The target is a YlxR domain-containing protein from Bacillota.

Target sequence: MKVKKVPLRKCIVCQEMYPKKELLRVVRTPDEQILIDPSGRASGRGTYVCQKESCRTPDTFTAGKWKKVLERALNTSISQEQYENFREKWLEMMGK

Starting nanobody, numbered sequentially along the chain: QVQLVESGGGLVQPGGSLRLSCAASGIIDGILVMGWYRQAPGKQRELVARSIIVGFTKYADSVKGRFTISRDNDKSTVYLQMNSLKPEDTAVYYCNIKAGVTVTGGLIDSWGQGTQVTVSS

Modelled complex:
Amino acid sequence: MKVKKVPLRKCIVCQEMYPKKELLRVVRTPDEQILIDPSGRASGRGTYVCQKESCRTPDTFTAGKWKKVLERALNTSISQEQYENFREKWLEMMGK
Amino acid sequence: QVQLVESGGGLVQPGGSLRLSCAASGIIDGILVMGWYRQAPGKQRELVARSIIVGFTKYADSVKGRFTISRDNDKSTVYLQMNSLKPEDTAVYYCNIKAGVTVTGGLIDSWGQGTQVTVSS
């Protein structure tokens, strides 16, 4: 019996592995912007968030905790202003 | 810029079915969220169905088991299959997408103009 492997990536919030196509990519571009990357094709260092409500709507975590998770995953400092702008856009796109 | 055109609305008897379509045109780099909303006269617009990328779909409690959201990526089209229609489903139905824009690298939140659904007993 053959088992077909699929590309898996780790969600930065829950640490569980998912097929890459089921994850949303967040990217730090070469010009240091933090973007939501729906296609997964943008240039830069990427990290992934799964679609579970507890992971995609981070109101279940403190805002500072989610910021630190992103900074670690993207290996960069994110200003509070950058983070709040990204968080507002993210919640608008992902939340209720 | 992205434009959405809804179609498929109309007049139907209770218990009937309709299939709404929402065709997207313009420069789009991946659809992140797709959804259908409705607004009856004198009421606030409400969520009917929403799908985020792949796998997670949310329906309003009032339409669960009767309505199904889907999409055809080759045609950039989002569908709402509505079965077992009731008079309280009467509303203008709006398509919404949240997507990337290839040319700018930005993100958009786009709405259609709406299509009327009337369920008359």

All structures and outcomes here are computed, with each effect judged by comparing predicted interfaces rather than by measurement.

## Variant 1: V33A

V33A, in CDR1, leaves the modelled interface essentially unchanged. The nanobody has no reliable placement on the target with either valine or the smaller alanine, so there are no contacts to compare. The starting sequence remains the reference, the best design so far.

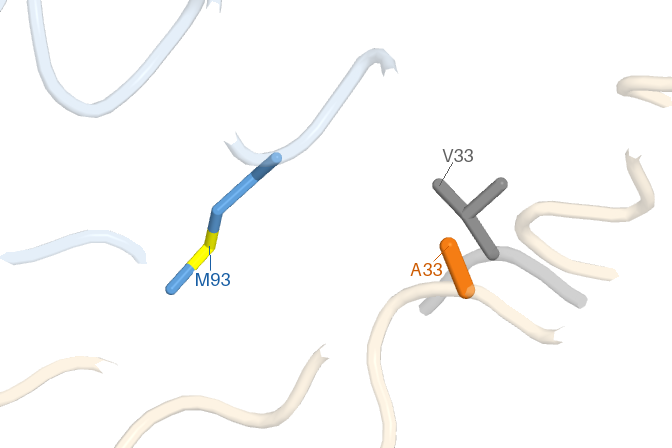
V33A near target Met93, with the old side chain in gray, the new one in orange and target residues in blue. The close-ups each come from a single predicted structure, whose polar contacts are dashed; only those that persist from model to model count as bonds in the text.

## Variant 2: V54G, T102G, T104G

With V54G in CDR2 and T102G and T104G in CDR3, the modelled interface improves. A defined pose emerges, in which the backbone of Gly54 hydrogen-bonds to target Gln51. Gly104 grazes target Leu35 and Ala42, while Gly102 makes no consistent contact. Replacing branched side chains with glycine may let the loops bend closer to the target, though no single substitution can be credited. This variant becomes the reference.

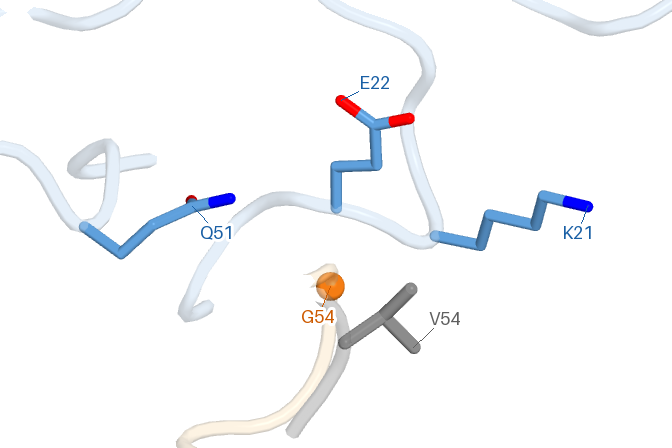
V54G beside target Lys21, Glu22 and Gln51.

## Variant 3: L107I

The modelled interface deteriorates with L107I in CDR3. Leu107 rests against target Ile36, Pro38, Lys89 and Met93, whereas the isoleucine variant has no dependable pose. Both side chains are hydrophobic and of equal size, which suggests that shape matters: isoleucine branches nearer the backbone and may fit this surface less well. Leucine stays.

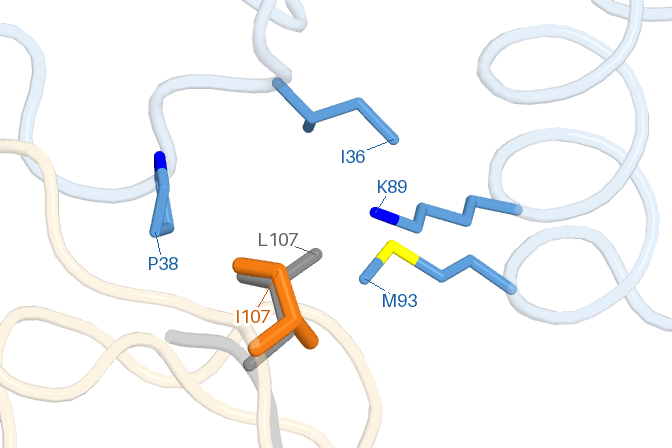
L107I with target Ile36, Pro38, Lys89 and Met93.

## Variant 4: G100S

G100S, also in CDR3, makes no appreciable difference to the modelled interface. Serine lies against target Pro38, which glycine only brushes, and binder Ile53 reaches the same proline. However, binder Lys98 loses its hydrogen bond to the backbone of target Glu92. The gains and the loss may cancel, and the reference keeps Gly100.

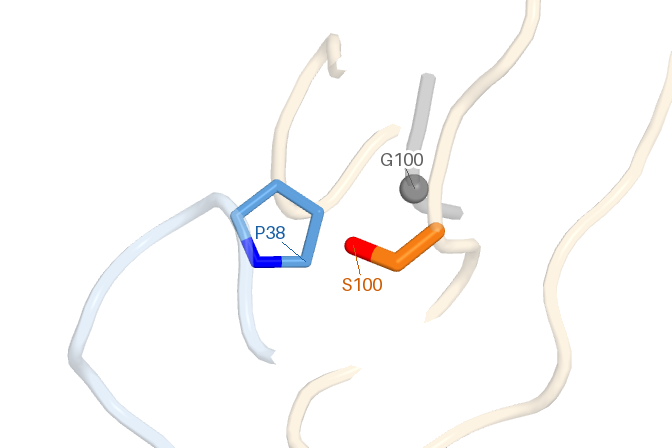
G100S next to target Pro38.

## Variant 5: L32K

Under L32K in CDR1, the modelled interface deteriorates sharply. Leu32 sits on a nonpolar patch formed by target Pro38, Met93 and Met94, and with lysine the nanobody no longer settles into a clear position. The likely cost is that of pushing a charged group out of water and against hydrophobic side chains. The substitution is dropped.

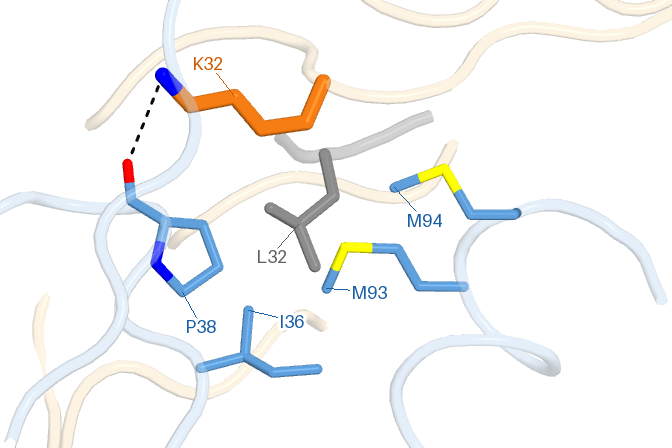
L32K among target Ile36, Pro38, Met93 and Met94.

## Variant 6: L32F

L32F leaves the modelled interface about level with the reference. Phenylalanine retains the contacts with target Pro38, Met93 and Met94 and extends to Leu24, while binder Ile53 meets target Glu22. Against this, hydrogen bonds are lost from binder Asp29 to target Ser39 and from binder Lys98 to the backbone of target Glu92. The patch appears to accept an aromatic ring without net benefit, and Leu32 is retained.

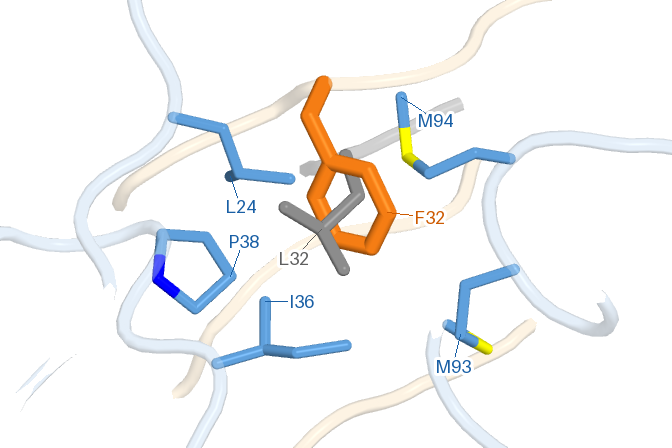
L32F with target Leu24, Ile36, Pro38, Met93 and Met94.

## Variant 7: I108K

I108K in CDR3 brings a large deterioration of the modelled interface. Ile108 has only a glancing contact with target Met93, yet the lysine variant cannot be placed with confidence. So slight a contact does not explain the result. Isoleucine may help hold the loop in shape, and it stays in the reference.

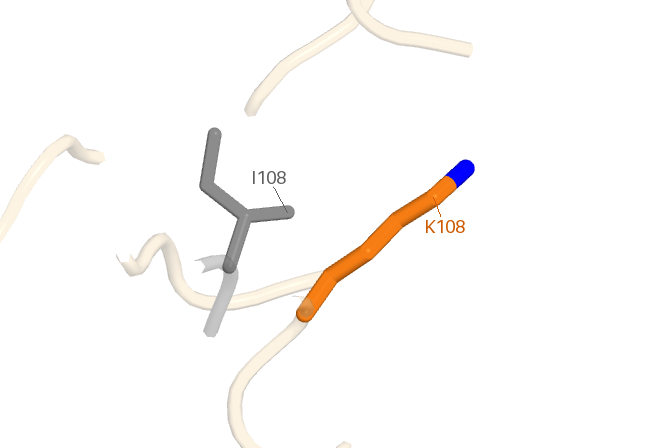
I108K, with no target residue close enough to be drawn.

## Variant 8: K58D, G106P

Combining K58D in CDR2 with G106P in CDR3 improves the modelled interface. Lys58 has no lasting contact, while Asp58 just reaches target Lys96. Position 106 stays clear of the target as either residue. Elsewhere, binder Arg50 gains a hydrogen bond to the backbone of target Met94, and binder Lys98 loses its bond to target Glu92.

An acidic residue plausibly suits the neighbourhood of target Arg56 and Lys96, and proline may stiffen CDR3, but their contributions cannot be separated. Both enter the reference.

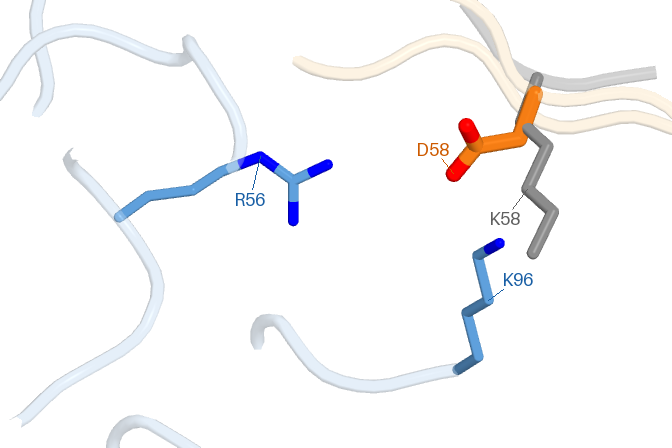
K58D near target Arg56 and Lys96.

## Variant 9: G30S

The modelled interface improves with G30S in CDR1. Glycine only skims target Pro38 and Ser39, whereas serine lies against Pro38 and hydrogen-bonds to the backbone of Ser39. Binder Asp29 gives up its own bond to Ser39 but escapes the like charge of target Asp37, and binder Leu32 leaves target Ile36.

In CDR2, Ile52 now meets target Gln51, Phe56 meets target Lys52, and Asp58 forms a salt bridge with target Arg56. The benefit may therefore come from both the small polar side chain and a wider readjustment. Ser30 is carried forward.

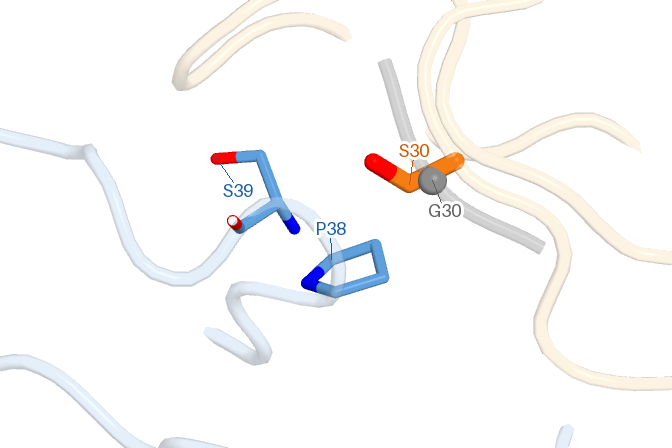
G30S beside target Pro38 and Ser39.

## Variant 10: I52V, G54S

When I52V and G54S are made together in CDR2, the modelled interface deteriorates severely. In the reference, Ile52 leans on target Gln51 and Arg56, and Gly54 lightly touches target Glu22. The variant has no well-defined pose. Valine may be too short, or serine may hinder a turn that glycine allows, and the pair cannot distinguish these possibilities. Neither is kept.

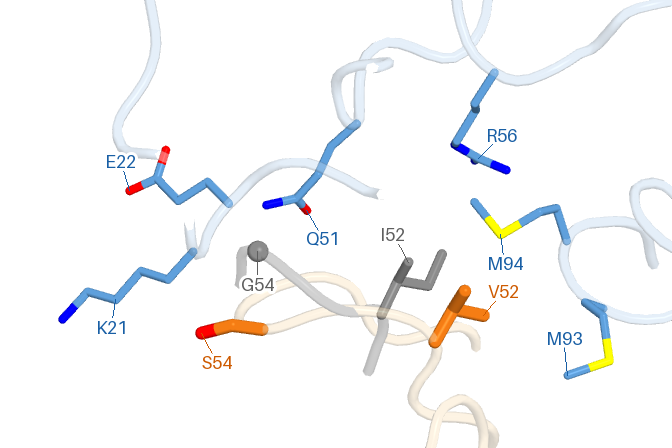
I52V and G54S with target Lys21, Glu22, Gln51, Arg56, Met93 and Met94.

## Variant 11: F56G

F56G in CDR2 makes the modelled interface deteriorate. The phenylalanine ring lies along target Gln51 and Lys52, while glycine offers only a backbone hydrogen bond to Gln51. Binder Ser30 loses target Pro38, and binder Leu32 and Val33 lose target Met94. New contacts from binder Asp29, Val33 and Arg50, to target Ser39, Met93 and Met94 respectively, apparently do not make up for these losses and the missing ring. Phe56 stays.

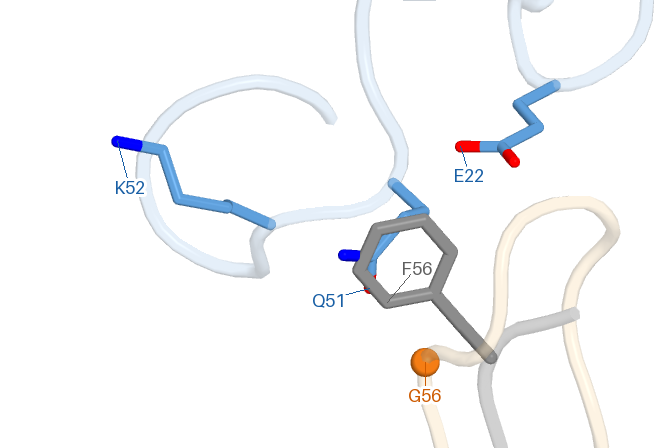
F56G near target Glu22, Gln51 and Lys52.

## Variant 12: L32W

With L32W in CDR1, the modelled interface deteriorates markedly. Leu32 by now nestles among target Leu24, Pro38, Met93 and Met94, and tryptophan leaves the pose unresolved. Since phenylalanine is tolerated in an earlier reference, the larger indole probably exceeds the available room. Leucine is retained.

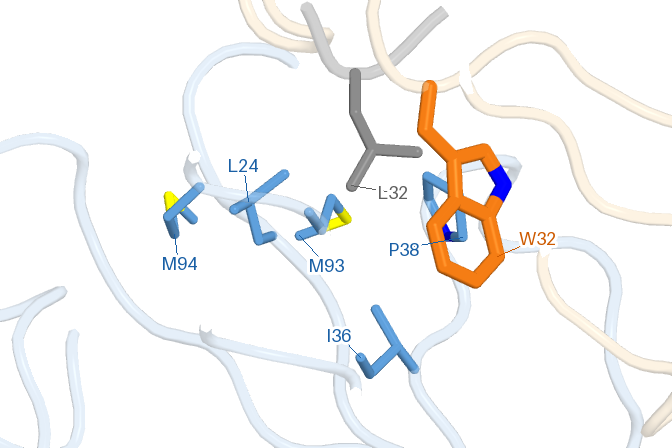
L32W among target Leu24, Ile36, Pro38, Met93 and Met94.

## Variant 13: V103L

V103L in CDR3 improves the modelled interface. Valine contacts target Arg41 and Ala42, whereas leucine contacts Leu35 and Ala42, and the nanobody shifts on the target. Binder Val33 gains target Met93, and binder Ile52 gains Met93 and Met94. The salt bridge from binder Asp29 to target Arg41 disappears, as do the contacts of binder Ser30 with target Pro38 and binder Leu32 with target Leu24.

The longer side chain seems to find a better hydrophobic partner, in a pose that covers the methionines more fully. This variant is the new reference.

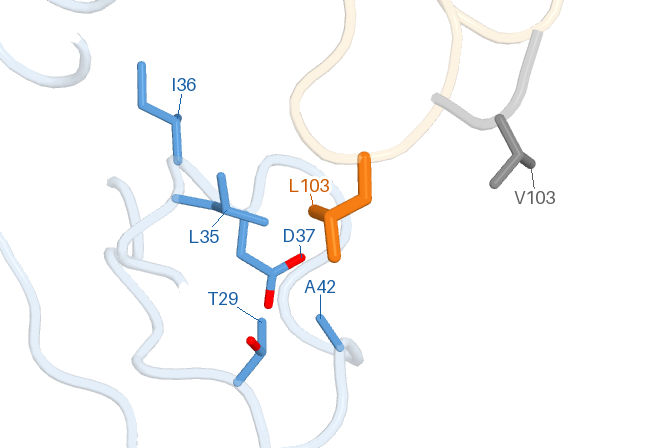
V103L with target Thr29, Leu35, Ile36, Asp37 and Ala42, the old binder laid onto the new pose.

## Variant 14: R50H, I52P, L107I

R50H and I52P in CDR2, together with L107I in CDR3, cause the modelled interface to deteriorate steeply. No credible pose remains. In the reference, Arg50 hydrogen-bonds to the backbone of target Met94 despite lying near the like charge of target Arg56. Ile52 covers target Met93 and Met94, and Leu107 rests on target Lys89, Glu92 and Met93.

All these substitutions thus disturb the binder's hold around the methionines. L107I is unfavorable alone in an earlier reference, but its share here is unknown. None is adopted.

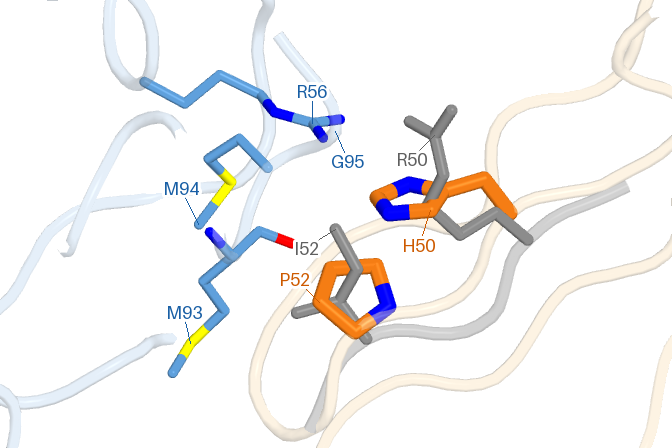
I52P and R50H with target Arg56, Met93, Met94 and Gly95, the variant laid onto the earlier design's pose.

## Variant 15: S30K, R50N, L103V

The modelled interface deteriorates greatly with S30K in CDR1, R50N in CDR2 and L103V in CDR3. The nanobody's position again becomes uncertain. Ser30 has no persistent contact in the current reference, but Arg50 bonds to the backbone of target Met94, and Leu103 lies on target Leu35 and Ala42. Asparagine and valine may be too short to preserve these contacts, and an effect of lysine cannot be excluded. The reference stands.

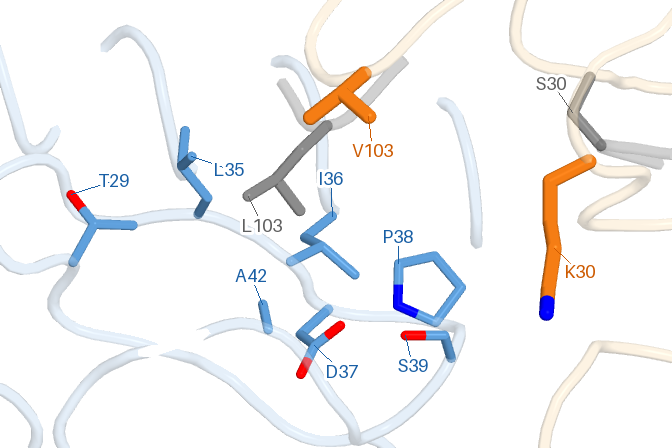
L103V and S30K with target Thr29, Leu35, Ile36, Asp37, Pro38, Ser39 and Ala42, the variant laid onto the earlier design's pose.

## Variant 16: S30K, F56G, L103V

Pairing S30K and L103V with F56G in CDR2 makes the modelled interface deteriorate heavily. The pose shifts, and Lys30 reaches target Pro38. The broad contact of Phe56 with target Leu23, Leu24, Cys50, Gln51, Arg56 and Met94 gives way to a backbone hydrogen bond to Gln51. Val103 merely grazes target Arg41 and Ala42, and binder Leu32, Val33 and Ile52 all lose target Met93.

Binder Asp29 regains its salt bridge with target Arg41, Arg50 bonds to the backbone of target Gly95, and Ile52 meets target Arg56. These gains seem a poor exchange for the hydrophobic packing, consistent with the single substitutions at positions 56 and 103. The variant is set aside.

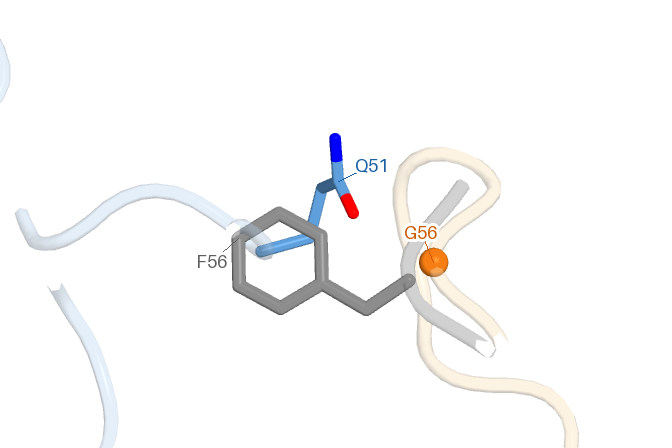
F56G beside target Gln51, the old binder laid onto the new pose.

## What the predictions favor

The best design is variant 13, carrying G30S, V54G, K58D, T102G, V103L, T104G and G106P. Its modelled interface is far better than that of the start, though predicted with only moderate confidence.

Final sequence: QVQLVESGGGLVQPGGSLRLSCAASGIIDSILVMGWYRQAPGKQRELVARSIIGGFTDYADSVKGRFTISRDNDKSTVYLQMNSLKPEDTAVYYCNIKAGVGLGGPLIDSWGQGTQVTVSS

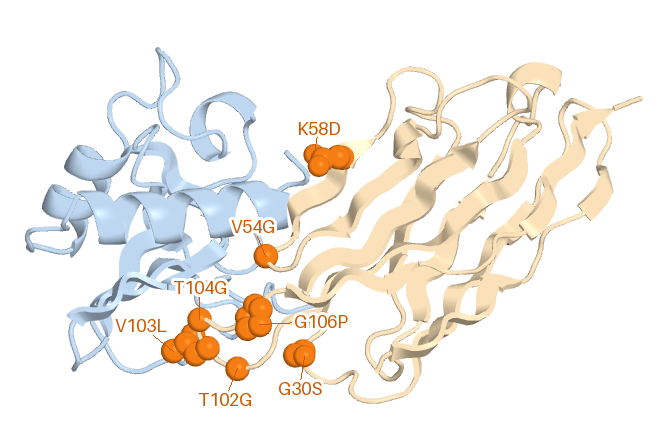
The final complex, with the target in pale blue, the binder in pale orange and side chains that differ from the start as orange spheres.

The predictions favor hydrophobic coverage of target Pro38, Met93 and Met94, shared among binder Leu32, Val33, Ile52, Ile53 and Leu107. Position 32 suits leucine or phenylalanine, and position 107 prefers leucine to isoleucine. On either side, the models favor an aromatic ring at binder position 56, reaching target Leu23, Leu24 and Met94, and leucine at 103 against target Leu35 and Ala42.

Much of the polar contact comes from the binder's backbone: Gly54 bonds to target Leu23, Gly55 and Thr57 to Gln51, and Gly104 and Gly105 to Lys89. Binder Asp58 pairs with target Arg56, and binder Arg50 bonds to the backbone of Met94, although neither is tested alone. Serine is favored over glycine at binder position 30, even though its contacts fade in the final pose.

The predictions argue against lysine at binder positions 32 and 108, tryptophan at 32, removing the ring at 56, and shortening Leu103 to valine. With less certainty, since those substitutions come only in combinations, they also discourage replacing binder Arg50, Ile52 or Gly54.